The target is a bacterial GIY-YIG domain-containing protein, with this sequence: MWYVYILKSQKNKRLYTGITNDLKRRFSEHNSNRGGKYTSRNAPFKLIFYEAYSNKRDAAEAEKFFKSGYGREVLKKDKLKHYFETNR

The starting design is a 91-residue minibinder: MAKEYIAKSLEELEEIVKKLKEEKESAIISFGDNVYILGKIGGKQYASLISKSKYETKSPEEKKVIIKTLSKEFLDEASETLLWAAKLLKQ

The predicted pose of the binder on its target:
């Protein structure tokens, strides 16, 4: 399962968006010395949001959306139409 | 319609999750300052954590998750992540 997540640095209050197949491990890495340059320097982080999908492609599309802004509108027409047709 | 639950403790949340796993059902669960979603969007299995404030700004159509059967594999992993996040954030 693939996760798109948003973290908020408690040090500088900035948001970080990432994608992973293991959210618990990745969150732990971001909050330790093992999370890479940016995340190591700006820990601790608070988890404020995630979405999870069965496959990576769907998660990657969601990540692209959240990096360009927030709102379900990237999928608004197709998702709302598709949503009503398949989830009715 | 996806069932909406309000959990007031981790114990209640665990009971809701156990029920959902047994019944393989979607749900919207309020716990603490957050909303947890287990369901389908566009026919695709979907789980989410979102703050209550951001959840309240969604349109009615975006808030509605139609009741659909979820796979055991998806529910097992998604519920584990949900419980982990809930424990992390319950402060």
């Amino acid at each position: 399962m693939w996760y798109v997540y948003i973290l908020k640095s408690q040090k500088n209050k900035r948001l970080y968006t990432g994608i992973t197949n293991d959210l618990k491990r990745r969150f732990s890495e971001h909050n330790s010395n093992r999370g890479g340059k940016y995340t190591s320097r700006n820990a601790p982080f608070k988890l404020i949001f995630y979405e999870a999908y069965s496959n990576k492609r769907d998660a990657a599309e969601a990540e692209k959306f959240f990096k360009s802004g927030y709102g379900r509108e990237v999928l608004k027409k197709d998702k709302l139409k598709h949503y009503f047709e398949t989830n009715r | 319609m996806a069932k909406e639950y309000i959990a007031k403790s981790l114990e209640e949340l665990e009971e809701i999750v156990k029920k959902l796993k047994e019944e393989k059902e979607s749900a919207i669960i309020s716990f603490g300052d957050n909303v947890y979603i287990l369901g389908k969007i566009g026919g695709k299995q979907y789980a989410s954590l979102i703050s209550k404030s951001k959840y309240e700004t969604k349109s009615p159509e975006e808030k509605k998750v139609i009741i659909k059967t979820l796979s055991k594999e998806f529910l097992d992993e998604a519920s584990e992540t949900l419980l982990w996040a809930a424990k992390l954030l319950k402060q």

The binder's fourth strand lies along a target strand, with backbone hydrogen bonds from Ala47 to target Ala52 and from Leu49 to target Tyr50. Nearby, binder Lys44 forms a salt bridge with target Asp58. The binder's third helix covers the adjoining surface, where Trp84 and Leu88 meet target Phe27 and Leu47. All structures and binding outcomes here are computational estimates, and none has been measured.

What happens with the binder substitutions Lys68Leu and Leu89Val? Lys68 has no steady partner, while Leu89 rests against target Lys46. The pair is predicted to impair binding greatly. The model cannot place this variant reliably, so no contacts explain the loss, and neither substitution can be singled out.

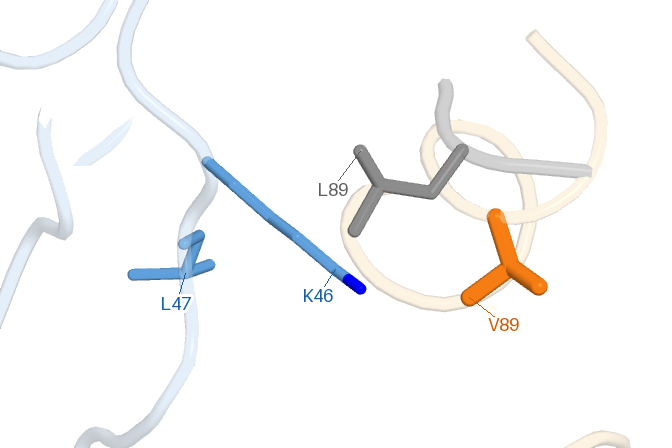
Leu89Val near target Lys46 and Leu47, with the old side chain gray, the new one orange and target residues blue. Only one of the repeated predictions is pictured each time, with dashes for its possible hydrogen bonds; the text counts only contacts that most of the models share.

What about Leu49Ala, on the pairing strand? Leu49 lies against target Phe49 and Tyr50. This substitution is predicted to impair binding. Alanine keeps the backbone bond and the contact with Tyr50 but no longer reaches Phe49, suggesting that strand pairing needs support from a larger nonpolar side chain here.

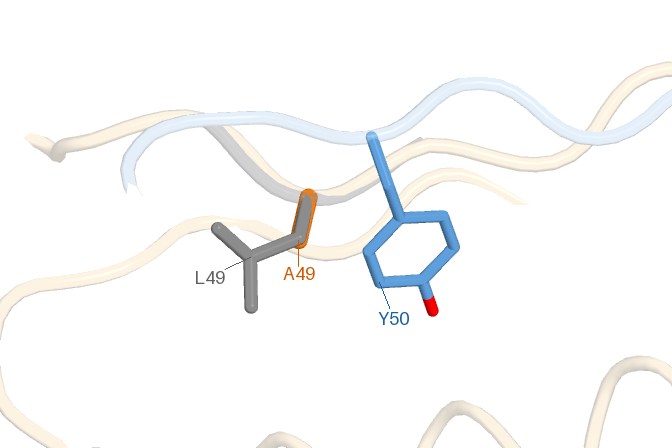
Leu49Ala beside target Tyr50, with the old binder laid onto the new pose.

How do Ser51Tyr and Glu61Asp fare? Ser51 only grazes target Ile48, and Glu61 has no lasting contact. Together they are predicted to improve binding, and this variant becomes the best design so far. The pose shifts, and Tyr51 meets target His82, Tyr83 and Thr86. Asp61 forms a salt bridge with target Lys79, though it also nears the negative target Glu51. The ring plausibly fills space that serine leaves empty, but either substitution could contribute.

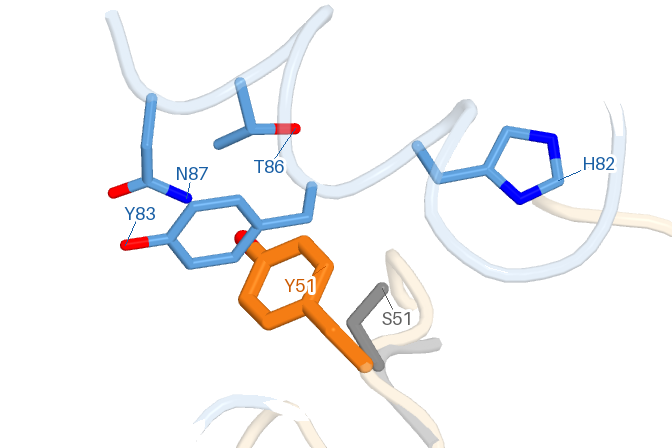
Ser51Tyr with target His82, Tyr83, Thr86 and Asn87, the old binder laid onto the new pose.

What does reversing a charge with Lys54Asp do? Lys54, in the binder's second helix, has no regular partner on the target. The substitution is predicted to improve binding and is carried forward. Asp54 nestles against target Lys79, Leu80 and His82, hydrogen bonding to the His82 side chain and the backbone of Lys81, His82 and Tyr83. A short carboxylate can accept bonds from backbone NH groups, which lysine cannot, and this probably outweighs the loss of Asp61's salt bridge.

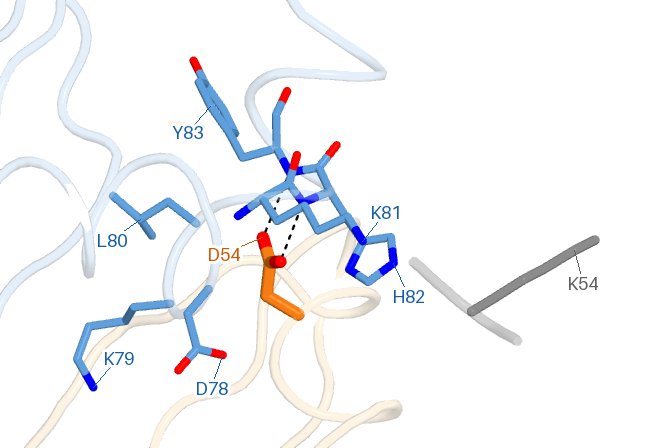
Lys54Asp beside target Asp78 through Tyr83, with the old binder laid onto the new pose.

What follows from combining Tyr36Trp, Ser48Met and Leu49Met? Tyr36, on the third strand, brushes target Tyr50. Ser48 bonds to that residue's backbone and touches target Glu51, while Leu49 meets target Phe49 and Tyr50. The combination is predicted to improve binding, and all three join the best design so far. Trp36 hydrogen bonds to target Tyr50, Met48 lies against target Phe49, and Met49 spans target Leu47 through Tyr50. Broader nonpolar coverage may explain the gain, though the credit cannot be divided.

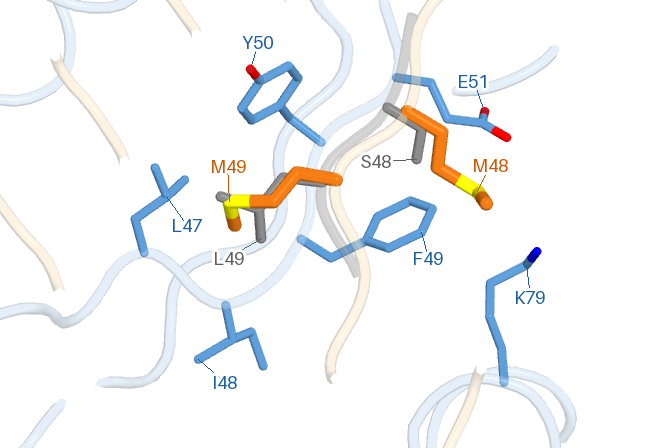
Leu49Met and Ser48Met with target Leu47 through Glu51 and Lys79.

How does Met49Ile compare, given that methionine covers target Leu47 through Tyr50? Isoleucine is predicted to impair binding. It keeps the backbone bond but loses target Leu47 and Ile48, and binder Ile50 loses target Phe49. A long, flexible chain seems to fit this surface better than a shorter one branched near the backbone.

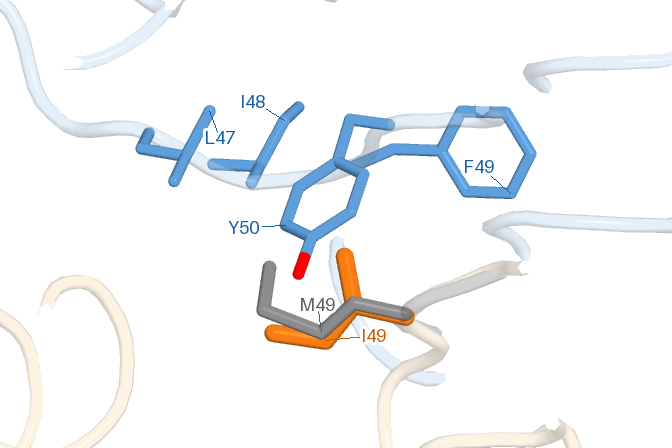
Met49Ile facing target Leu47, Ile48, Phe49 and Tyr50.

Where do Ala47Val, Asp54Leu and Phe74Leu lead? Ala47 pairs with target Ala52, Asp54 bonds to the backbone of target Lys81 through Tyr83, and Phe74 touches target Met1. This variant is predicted to impair binding severely. Val47 and Leu74 retain the old contacts, but Leu54 merely skims target Asp78, and binder Tyr46 loses target Glu51. Leucine's inability to replace aspartate's hydrogen bonds is a likely cause, although the other substitutions may add to it.

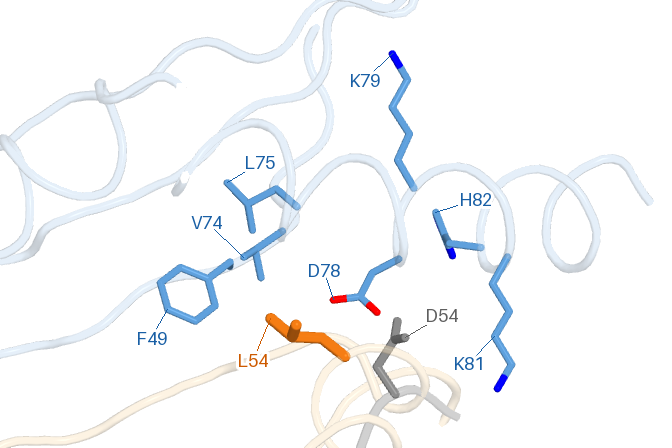
Asp54Leu among target Phe49, Asp78, Lys79, Lys81 and His82.

What is the effect of Thr81Ile in the third helix? Thr81 hydrogen bonds to target Tyr3 and touches both it and target Tyr50. Predicted binding is essentially unchanged, and threonine stays. Ile81 gives up the hydrogen bond but adds contact with target Lys24, while binder Glu77 bonds to Tyr3 instead. These changes may roughly cancel.

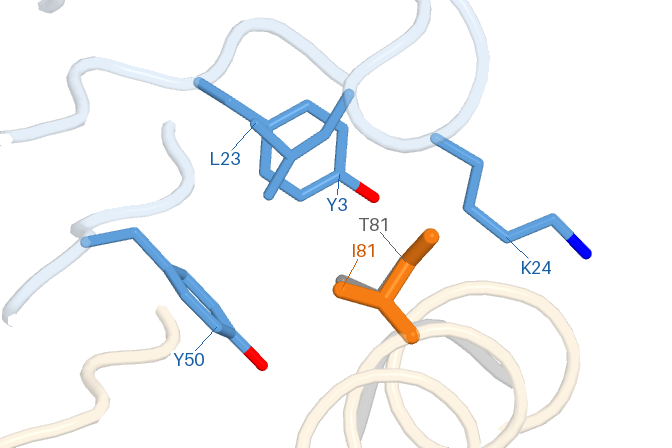
Thr81Ile with target Tyr3, Leu23, Lys24 and Tyr50.

And Tyr46Phe with Phe74Tyr and Glu77Ala? Tyr46 hydrogen bonds to target Glu51 and lies against target Tyr53, while Phe74 and Glu77 both touch target Met1. The set is predicted to impair binding. All three replacements keep their packing partners, but Phe46 has no hydroxyl to offer Glu51. That is the most visible loss, though it is not tested alone.

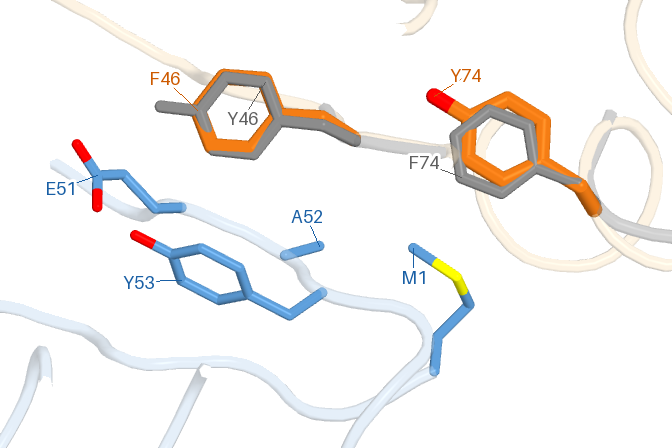
Tyr46Phe and Phe74Tyr near target Met1, Glu51, Ala52 and Tyr53.

What comes of the smaller side chains in Phe74Val and Leu88Ala? Phe74 touches target Met1, and Leu88 covers target Phe27 and Leu47. Here the substitutions are predicted to impair binding. Val74 still reaches Met1, but Ala88 makes no steady contact. Uncovering that hydrophobic patch is a plausible cost, possibly compounded by the missing ring at 74.

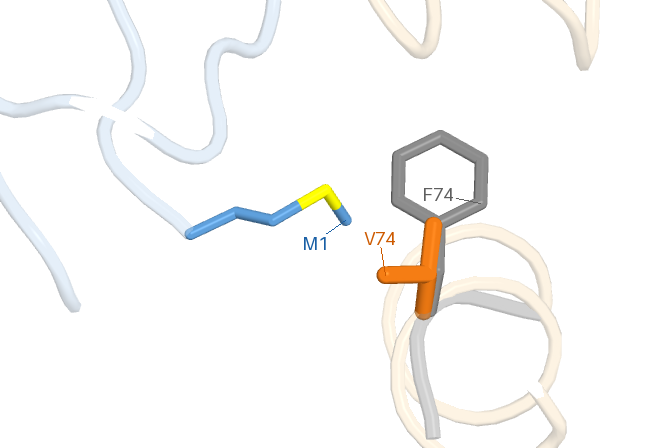
Phe74Val beside target Met1.

What about the larger ones in Ala47Ile and Ala85Arg? Ala47 pairs through its backbone with target Ala52, and Ala85 lightly touches target Leu47 and Tyr50. This pair is predicted to impair binding sharply. Ile47 adds packing against Ala52, and Arg85 bonds to the backbone of Leu47, but binder Leu88 loses its contact with Leu47. Crowding, or a charge beside a nonpolar patch, could outweigh the new contacts.

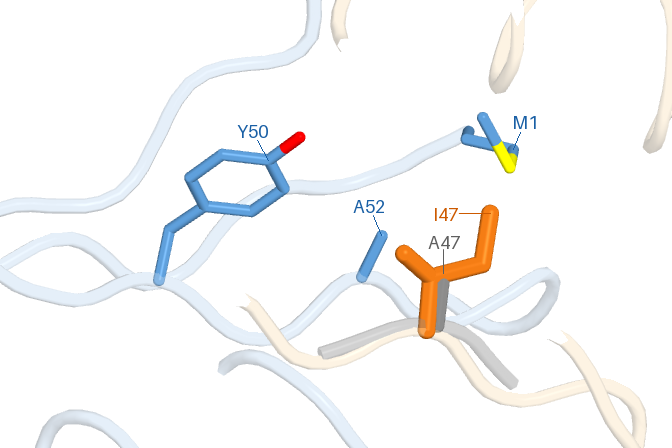
Ala47Ile near target Met1, Tyr50 and Ala52.

How does Met49Ile behave alongside Leu89Met? Met49 spans target Leu47 through Tyr50, and Leu89 now just grazes target Leu47. The variant is predicted to impair binding greatly. Ile49 again loses Leu47 and Ile48, while Met89 settles against Leu47. The drop exceeds that of Met49Ile alone, suggesting that Met89 adds a cost the contacts do not explain.

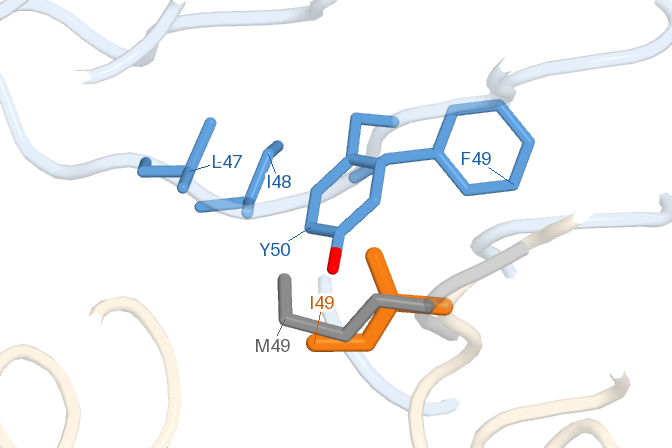
Met49Ile alongside target Leu47 through Tyr50.

What do Ala47Leu and Leu88Phe bring? Ala47 contributes backbone pairing with target Ala52, and Leu88 touches target Phe27 and Leu47. They are predicted to impair binding. The binder's new Leu47 reaches target Tyr50 and Ala52, but Phe88 keeps only target Phe27. A rigid ring may fit that patch less well than leucine, or the bulk at 47 may be responsible.

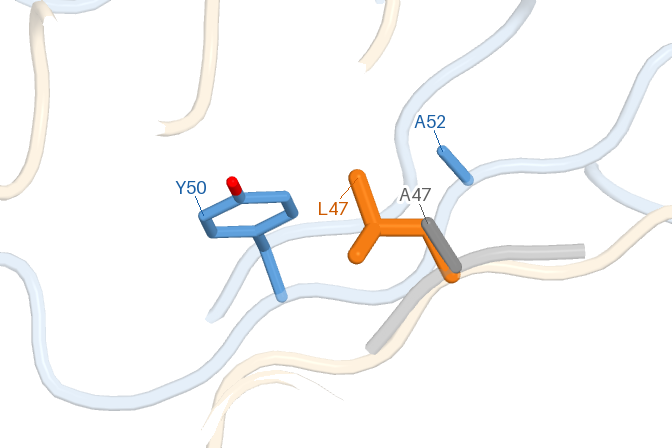
Ala47Leu with target Tyr50 and Ala52.

What happens with Tyr51Gln alone? Tyr51 rests against target His82 and Tyr83. The substitution is predicted to impair binding. The pose shifts, Gln51 only brushes target Lys46 and Ile48, and binder Asp54 loses its contact with target Lys79 and its bond to the target Lys81 backbone. The ring thus appears both to supply packing and to help position Asp54.

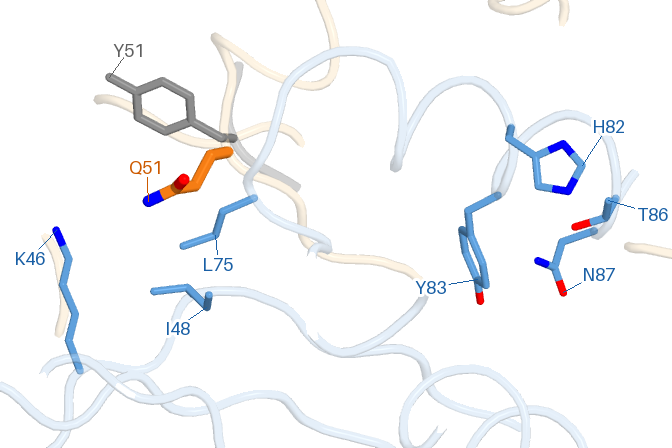
Tyr51Gln with nearby target residues, including Lys46, Ile48, His82 and Tyr83.

How about Tyr46Leu with Tyr51Ser? Tyr46 bonds to target Glu51 and touches target Tyr53, while Tyr51 meets target His82 and Tyr83. Replacing both is predicted to impair binding. Leu46 keeps the packing without the hydrogen bond, Ser51 hardly reaches the target, and Asp54 again loses its bond to target Lys81. This fits a role for both tyrosines without separating them.

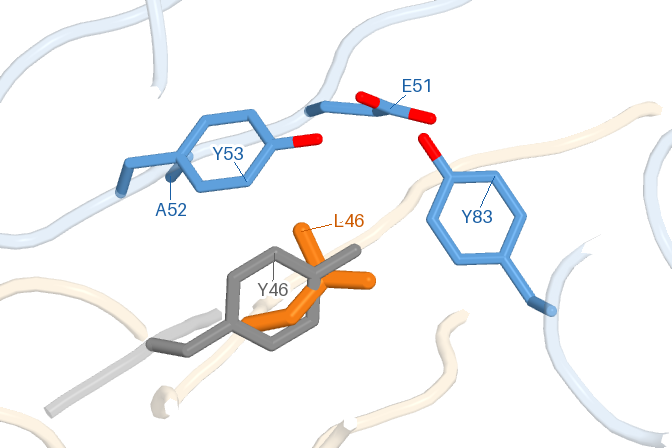
Tyr46Leu near target Glu51, Ala52, Tyr53 and Tyr83.

What results from Ala47Tyr, Phe74Asn and Trp84Leu? Ala47 pairs with target Ala52, Phe74 touches target Met1, and Trp84 spreads across target Leu23, Lys24, Phe27 and Leu47. The three are predicted to impair binding severely. Tyr47 gains contacts, including a hydrogen bond to target Tyr3, and Asn74 still touches Met1. Leu84, however, retains only Lys24, and binder Leu88 loses target Leu47. Removing the broad indole is a likely cause, though the other substitutions may share the cost.

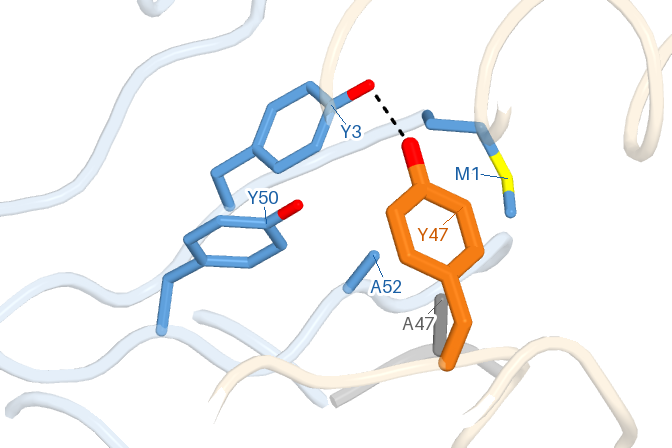
Ala47Tyr among target Met1, Tyr3, Tyr50 and Ala52.

The best design overall carries Tyr36Trp, Ser48Met, Leu49Met, Ser51Tyr, Lys54Asp and Glu61Asp. It has a confidently modelled interface and is predicted to bind far better than the start. Its sequence is: MAKEYIAKSLEELEEIVKKLKEEKESAIISFGDNVWILGKIGGKQYAMMIYKSDYETKSPDEKKVIIKTLSKEFLDEASETLLWAAKLLKQ

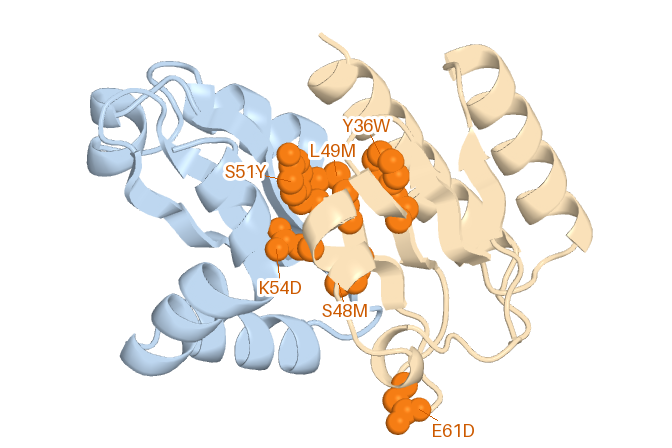
The final complex, with the target pale blue, the binder pale orange and side chains that differ from the start as orange spheres.

So what does this target want? The predictions favor a binder strand paired with target Tyr50 and Ala52, carrying a long, flexible nonpolar side chain at 49, methionine rather than isoleucine. They favor tyrosine at binder position 51 against target His82 and Tyr83, and aspartate at 54 to bond with the backbone there. Trp36 and Met48 belong to the preferred design, though their separate contributions are unknown.

On evidence from combined substitutions, the predictions also favor keeping binder Tyr46 for its bond to target Glu51, and Trp84 and Leu88 over target Phe27 and Leu47. Binder position 81 accepts threonine or isoleucine. The changes to avoid are shrinking 49, removing the ring at 51 and putting a nonpolar residue at 54. Enlarging binder Ala47 or replacing Phe74 also deserves caution, since every variant that does so is predicted to bind less well, although always with other substitutions present.